The target is the HTH CENPB-type domain of the *Candida albicans* protein PDC2. The site considered here is mostly helical, with hydrophobic side chains lying among polar and charged ones.

Target sequence: ELIRRRKRANPLLRRILTEWITQANWEGIPITTPIIQSTANAIWTRLPKEGQEGNGIFNQKWCSHFVKKLNINITG

The binder is a nanobody (VHH), with the starting sequence: QLQLVESGGGLVQAGGSMRLSCAASRNIEFYDMGWHRQAPGKQRELVAKIFLFITNYADSVKGRFTISRDNTKNTVYLQMNSLKVEDTAVYYCAAYDVLDGRRYWGQGTQVTVSS

Predicted structure:
Amino acid sequence: ELIRRRKRANPLLRRILTEWITQANWEGIPITTPIIQSTANAIWTRLPKEGQEGNGIFNQKWCSHFVKKLNINITG
Amino acid sequence: QLQLVESGGGLVQAGGSMRLSCAASRNIEFYDMGWHRQAPGKQRELVAKIFLFITNYADSVKGRFTISRDNTKNTVYLQMNSLKVEDTAVYYCAAYDVLDGRRYWGQGTQVTVSS
Repeated sequence: ELIRRRKRANPLLRRILTEWITQANWEGIPITTPIIQSTANAIWTRLPKEGQEGNGIFNQKWCSHFVKKLNINITG
Repeated sequence: QLQLVESGGGLVQAGGSMRLSCAASRNIEFYDMGWHRQAPGKQRELVAKIFLFITNYADSVKGRFTISRDNTKNTVYLQMNSLKVEDTAVYYCAAYDVLDGRRYWGQGTQVTVSS
């Protein structure tokens, strides 16, 4: 359906990053904001052109907001 | 649509090494790729998986097995060292498409570890 069809950029990146963070959390692998930032950029860079929106830069504020919506605590 | 073909299995002496390969019919970069095994009379179990930069191993193989991949060859590997008789099983390659939830299996390759 159209629940969130046009509100958020980079939907493919978001789905992949969500799954990645979820798996890391299940495995007890520590995730920090710098790791999330570099991983988001890596995913974005490797997506096909039609999956790439914006410039591929995901700053600390973006990452904190993204993780907060997942309701997952980042461990350092 | 995704086809997986395992190779590299066979007979090996305990303490030996073996490398399994899984060739995929298309790019696997954003698939959660894994190796599972099934010994006679037992349930199929996860051995190792790799998704992007995260790897996970069953406790029984940690330190002995290494999963890796080469995206330019659409291939996943399982390097098995210090093999034990208990590692004897049919090894299956599996792929999970994290975008649509579909799962794919290879045909399996037999690994037999002798005395």

Numbering is sequential along each chain and follows no antibody scheme. All structures and effects are computed rather than measured, each outcome coming from a comparison of predicted interfaces.

At the start, binder F30 in CDR1 rests against target I16, I43, R46 and L47, while binder E29 forms a salt bridge with that same arginine. CDR2 covers target W20 and its surroundings, and CDR3 meets the target helix bearing L12, R15, I16 and E19. Each round mutates the best binder so far, called the parent.

## Round 1: N56Y and V98A

Together, N56Y in CDR2 and V98A in CDR3 are predicted to strengthen binding, and both are kept. The asparagine hydrogen-bonds to target E27, whereas the tyrosine lies against target I29 and P30, a nonpolar surface that plausibly suits a ring. The small alanine gives up valine's packing on target E19 and only grazes the helix. The binder also shifts, bringing its L46 against target I29 and its K49 against target E27, and neither mutation can be credited alone.

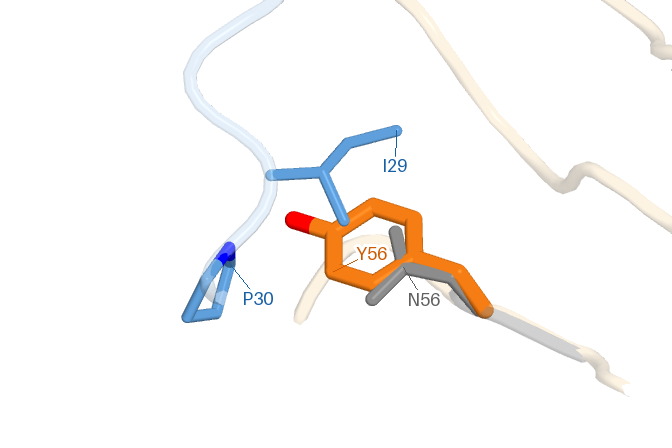
N56Y near target I29 and P30, with the old binder laid onto the new pose (old side chain gray, new orange, target blue). Here and below, any dashes link polar atoms that lie close in one sampled model; only those that persist from model to model count as bonds in the text.

## Round 2: Y56N and Y96F

Combining the reversion Y56N with Y96F in CDR3 is predicted to destabilize the complex greatly. In the parent, Y56 contacts target I29 and P30, while Y96 hydrogen-bonds to target E19 and touches target Q23. Losing either the first ring or the second hydroxyl could matter, but the mutant cannot be placed reliably.

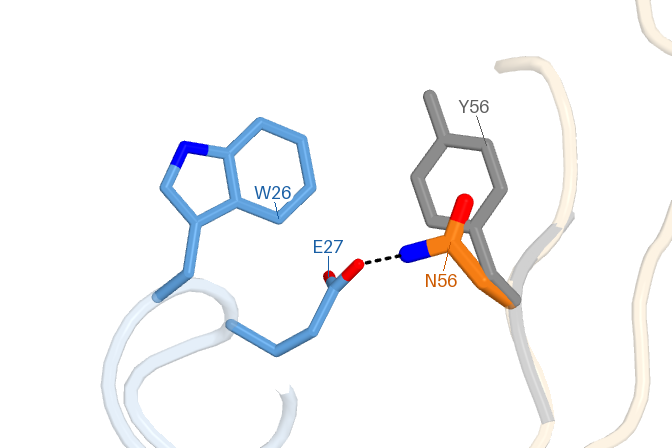
Y56N with target W26 and E27, the old binder laid onto the new pose.

## Round 3: L99Q and G101R

With L99Q and G101R in CDR3, the nanobody is predicted to bind more tightly and becomes the parent. Glutamine retains the backbone hydrogen bond to target R15 but loses leucine's contact with target I16. Where glycine scarcely reaches target E19, arginine lies along it and forms a salt bridge, a plausible source of the gain.

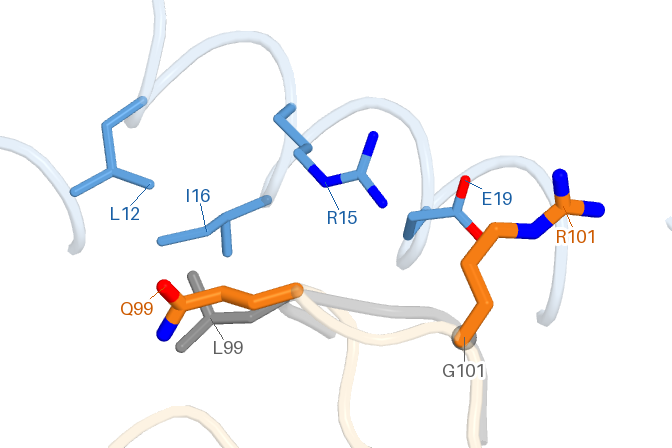
L99Q and G101R with target L12, R15, I16 and E19.

## Round 4: F30W and I54L

F30W in CDR1 and I54L in CDR2 are predicted to weaken binding sharply. Tryptophan meets the same target residues as phenylalanine, while leucine keeps target W20 and T39 but loses I35. The salt bridge from binder K49 to target E27 also disappears. A bulkier ring or altered branching may disturb the fit, though the two cannot be separated.

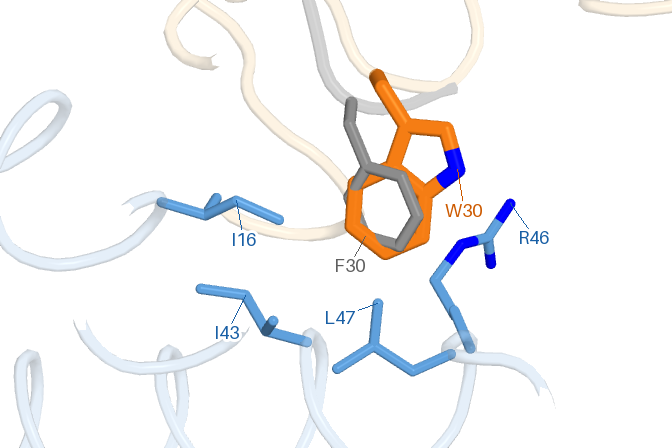
F30W with target I16, I43, R46 and L47.

## Round 5: Y56S and A98L

The pair Y56S and A98L is predicted to destabilize the complex slightly. Serine exchanges tyrosine's contact with target I29 for a hydrogen bond to target E27. Leucine keeps alanine's contacts with target I16 and E19, adding packing and a backbone hydrogen bond at target R15. The binder moves and its K49 loses the salt bridge, so gains and losses may nearly cancel.

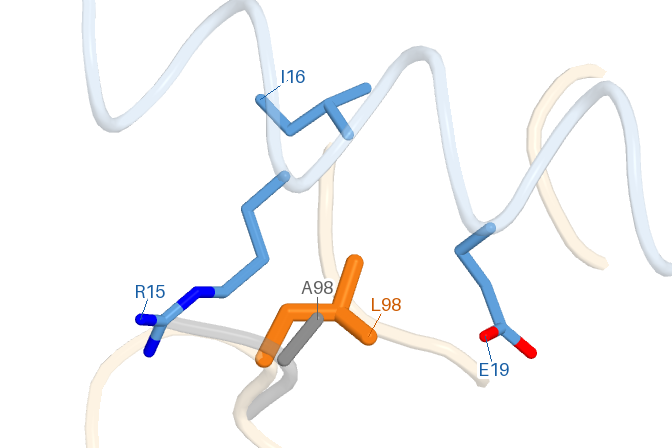
A98L with target R15, I16 and E19, the old binder laid onto the new pose.

## Round 6: Q99L

The reversion Q99L is predicted to leave binding essentially unchanged, and the parent keeps Q99. Leucine regains target I16 while some CDR2 packing is lost, and the backbone hydrogen bond to target R15 persists with either side chain. This tolerance points to G101R as the source of the gain in round 3.

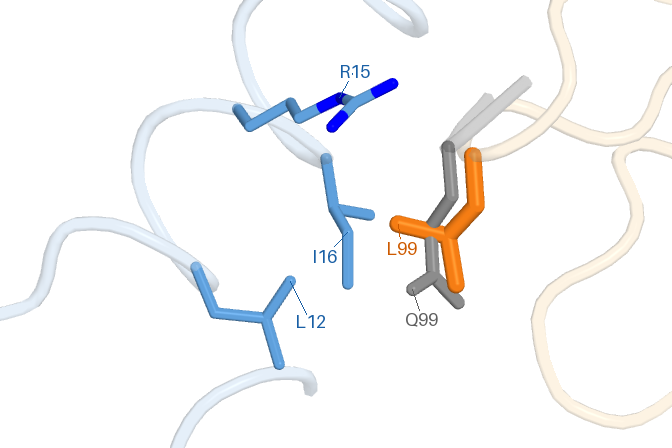
Q99L with target L12, R15 and I16.

## Round 7: Y56T and R101G

A nanobody carrying Y56T and R101G is predicted to bind far more weakly. It lacks both the ring that meets target I29 and the charge that pairs with target E19. No dependable pose emerges, so any explanation rests on the parent's contacts alone.

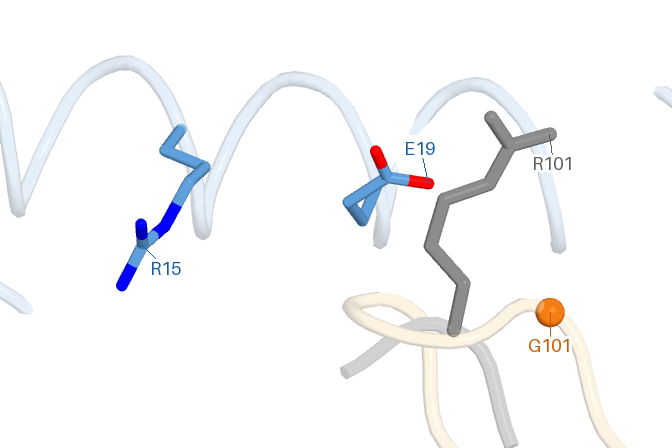
R101G with target R15 and E19.

## Round 8: E29Y

On its own, E29Y in CDR1 is predicted to weaken binding severely. The parent's glutamate lies against target R46 and forms a salt bridge that neutral tyrosine cannot reproduce. The mutant's placement is uncertain, but the result suggests that this charge pair helps anchor CDR1.

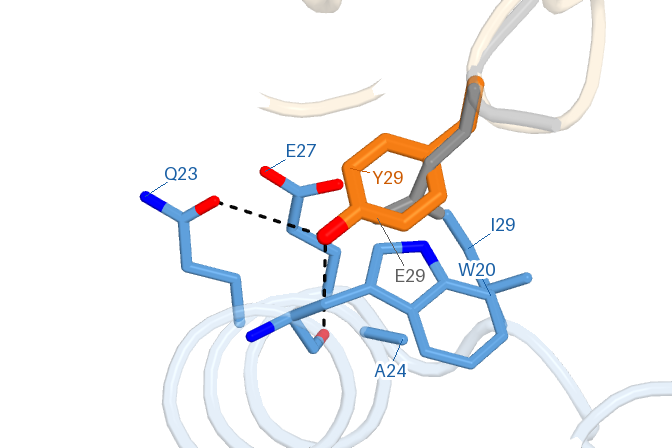
E29Y with target W20, Q23, A24, E27 and I29, the old binder laid onto the new pose.

## Round 9: R103E

The charge reversal R103E in CDR3 is predicted to destabilize the complex strongly. Arginine forms a hydrogen bond to target Q23 and a salt bridge with target E27, whereas glutamate merely brushes the former. Placing an acid near another acid probably adds repulsion to the loss of both interactions.

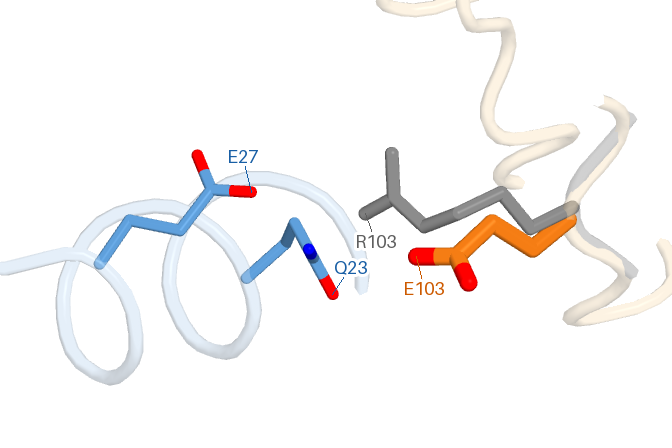
R103E with target Q23 and E27.

## Round 10: F30Y and K49A

F30Y in CDR1, paired with K49A in CDR2, is predicted to weaken binding greatly. Tyrosine adds a hydroxyl to a ring that sits among target I16, I43 and L47, and alanine removes the salt bridge to target E27. Either could be costly, and without a trustworthy pose the cause stays open.

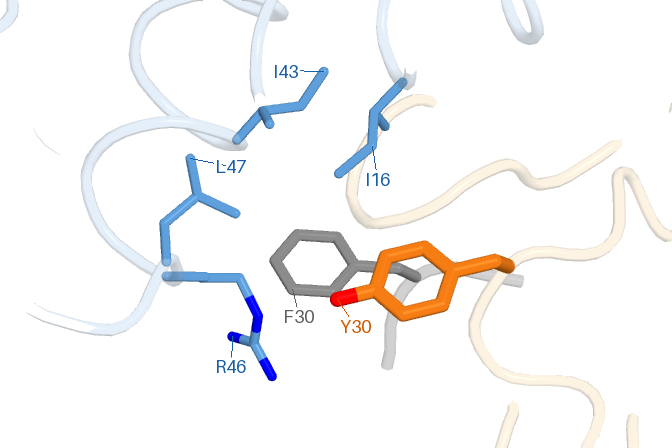
F30Y with target I16, I43, R46 and L47.

## Round 11: Y96R and R101G

With Y96R and R101G, the nanobody is predicted to bind more weakly. The new R96 preserves tyrosine's contacts with target Q23 but not its hydrogen bond to target E19, and G101 gives up the salt bridge to that glutamate. An arginine at 96 apparently cannot stand in for one at 101.

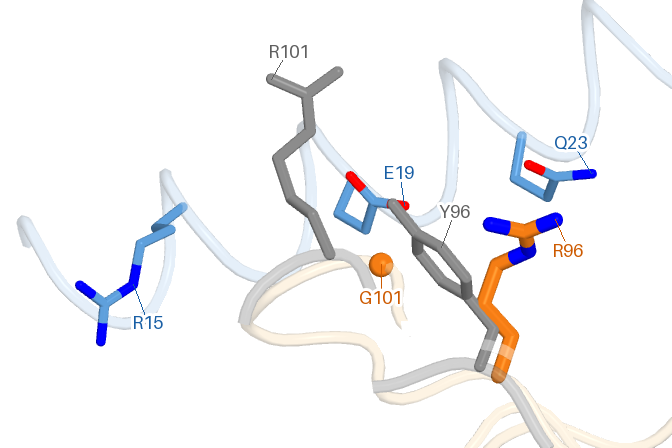
Y96R and R101G with target R15, E19 and Q23.

## Round 12: I54F and Y96H

Introducing I54F and Y96H is predicted to destabilize the complex severely. Phenylalanine may crowd the space that isoleucine occupies beside target W20, I35 and T39, while the shorter histidine may miss tyrosine's hydrogen bonds to target E19 and Q23. The mutant's pose is too uncertain to test either idea.

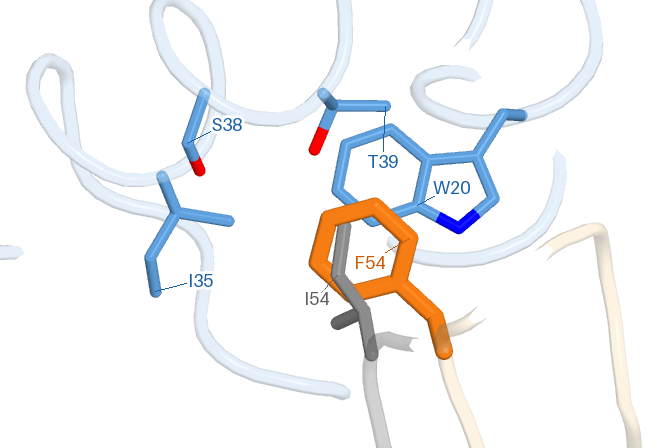
I54F with target W20, I35, S38 and T39.

## Round 13: I54V

The single mutation I54V is predicted to strengthen binding and is carried forward. Valine, one carbon smaller but still β-branched, stays against target W20 and I35 and no longer reaches T39. No new contact explains the gain, although a compact side chain may sit more easily here.

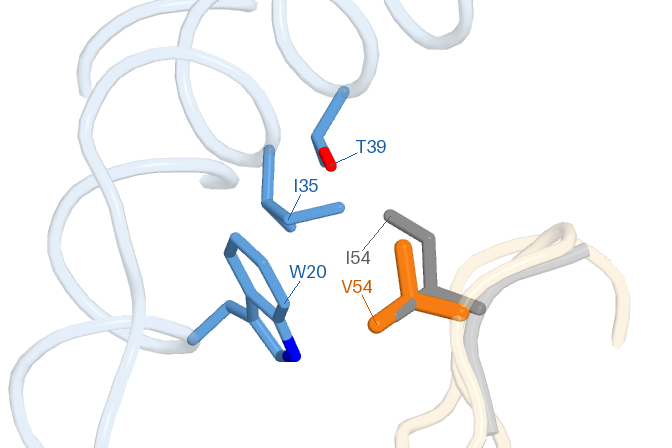
I54V with target W20, I35 and T39.

## Round 14: Y96S

Y96S is predicted to weaken binding. Tyrosine hydrogen-bonds to target E19 and leans on target Q23, whereas serine makes no lasting contact. A hydroxyl alone seems insufficient without the ring that carries it to the target.

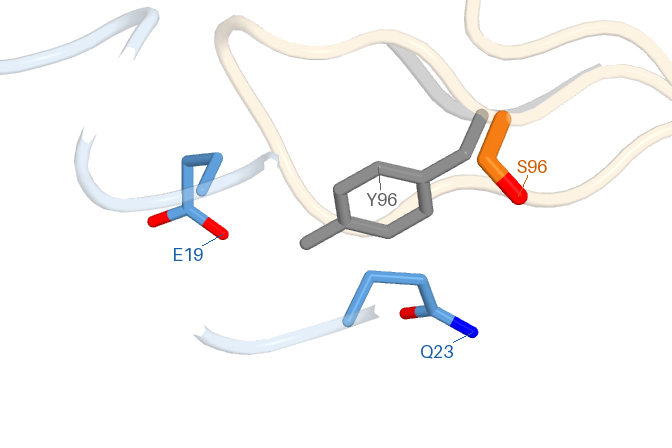
Y96S with target E19 and Q23.

## Round 15: R101H

The R101H mutant is predicted to bind more weakly. Histidine, shorter and mostly neutral, replaces the salt bridge to target E19 with a hydrogen bond, and binder K49 loses its pairing with target E27. Arginine's attraction to the glutamate appears to outweigh its closeness to the like-charged target R15.

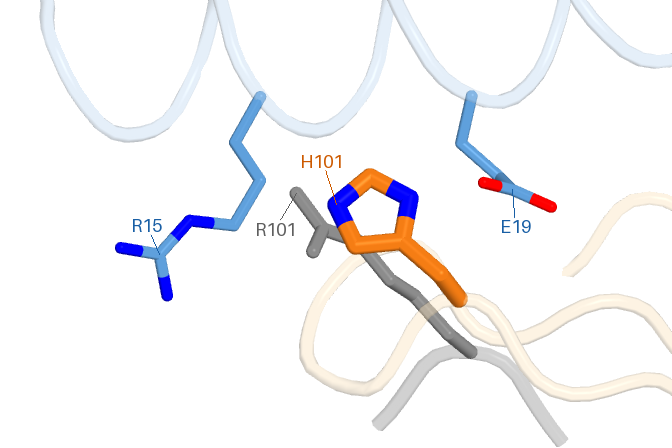
R101H with target R15 and E19.

## Round 16: Y56N and Q99L

The reversions Y56N and Q99L are together predicted to weaken binding sharply. Asparagine still touches target I29, but leucine trades glutamine's contact with target L12 and backbone hydrogen bond to target R15 for packing on that arginine. Binder E29 and F30 also lose packing. Since Q99L is neutral in round 6, Y56N is the likelier cause, although the parent has since changed.

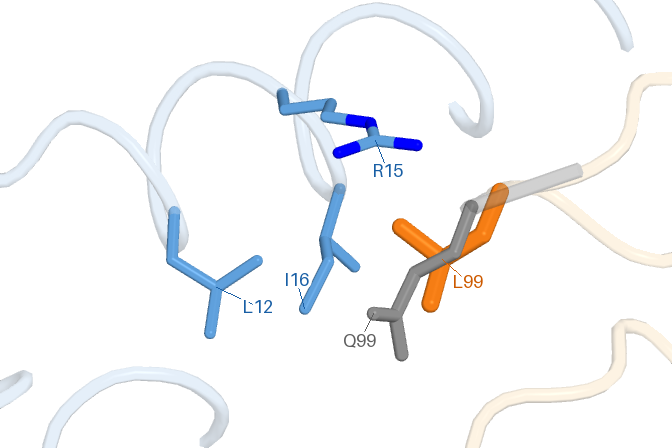
Q99L with target L12, R15 and I16.

## Round 17: L52Y and R101K

L52Y in CDR2 and R101K in CDR3 are predicted to destabilize the complex greatly. Tyrosine may be too large for leucine's place against target A42, I43 and R46, and lysine keeps the charge but may pair less well with target E19. The mutant has no reliable pose, and neither mutation is tested alone.

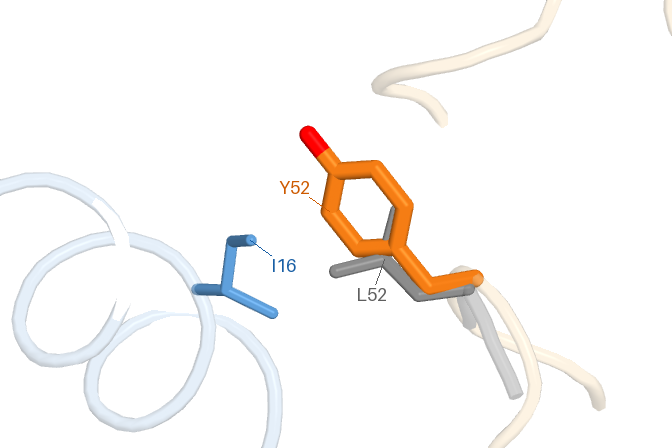
L52Y with target I16, the old binder laid onto the new pose.

## The resulting design

The best design is that of round 13, carrying I54V, N56Y, V98A, L99Q and G101R. It is predicted to bind far more tightly than the starting nanobody, with moderate confidence in the modelled interface.

Final sequence: QLQLVESGGGLVQAGGSMRLSCAASRNIEFYDMGWHRQAPGKQRELVAKIFLFVTYYADSVKGRFTISRDNTKNTVYLQMNSLKVEDTAVYYCAAYDAQDRRRYWGQGTQVTVSS

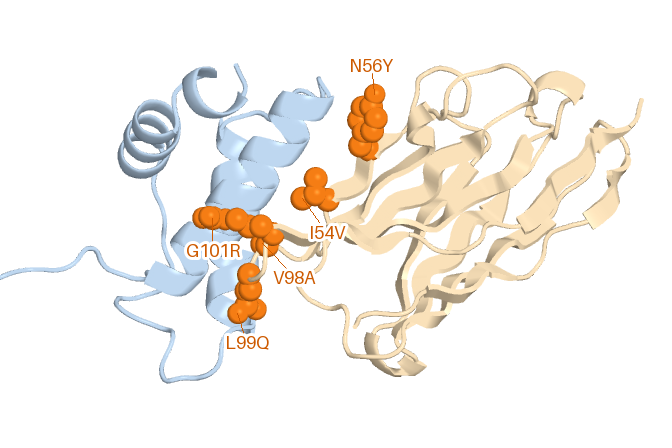
The final complex, with the target pale blue, the binder pale orange and side chains that differ from the start as orange spheres.

The predictions favor a hydrophobic center bordered by complementary charges. Binder F30, F51, L52, F53 and V54 cover the surface around target I16, W20, I35, A42 and I43. Around it, single mutations support an acid at binder position 29 facing target R46, arginines at 101 and 103 facing target E19 and E27, and a tyrosine at 96 reaching target E19. Evidence for binder K49 beside target E27, and binder Y56 against target I29, is less direct. Position 99 accepts either glutamine or leucine.

The changes to avoid are those that remove or reverse the paired charges or shorten binder Y96. Larger aromatics at binder positions 30, 52 and 54 are also disfavored, though seen only in double mutants. At the center, the predictions favor keeping F30 and L52, with a compact, β-branched valine at 54.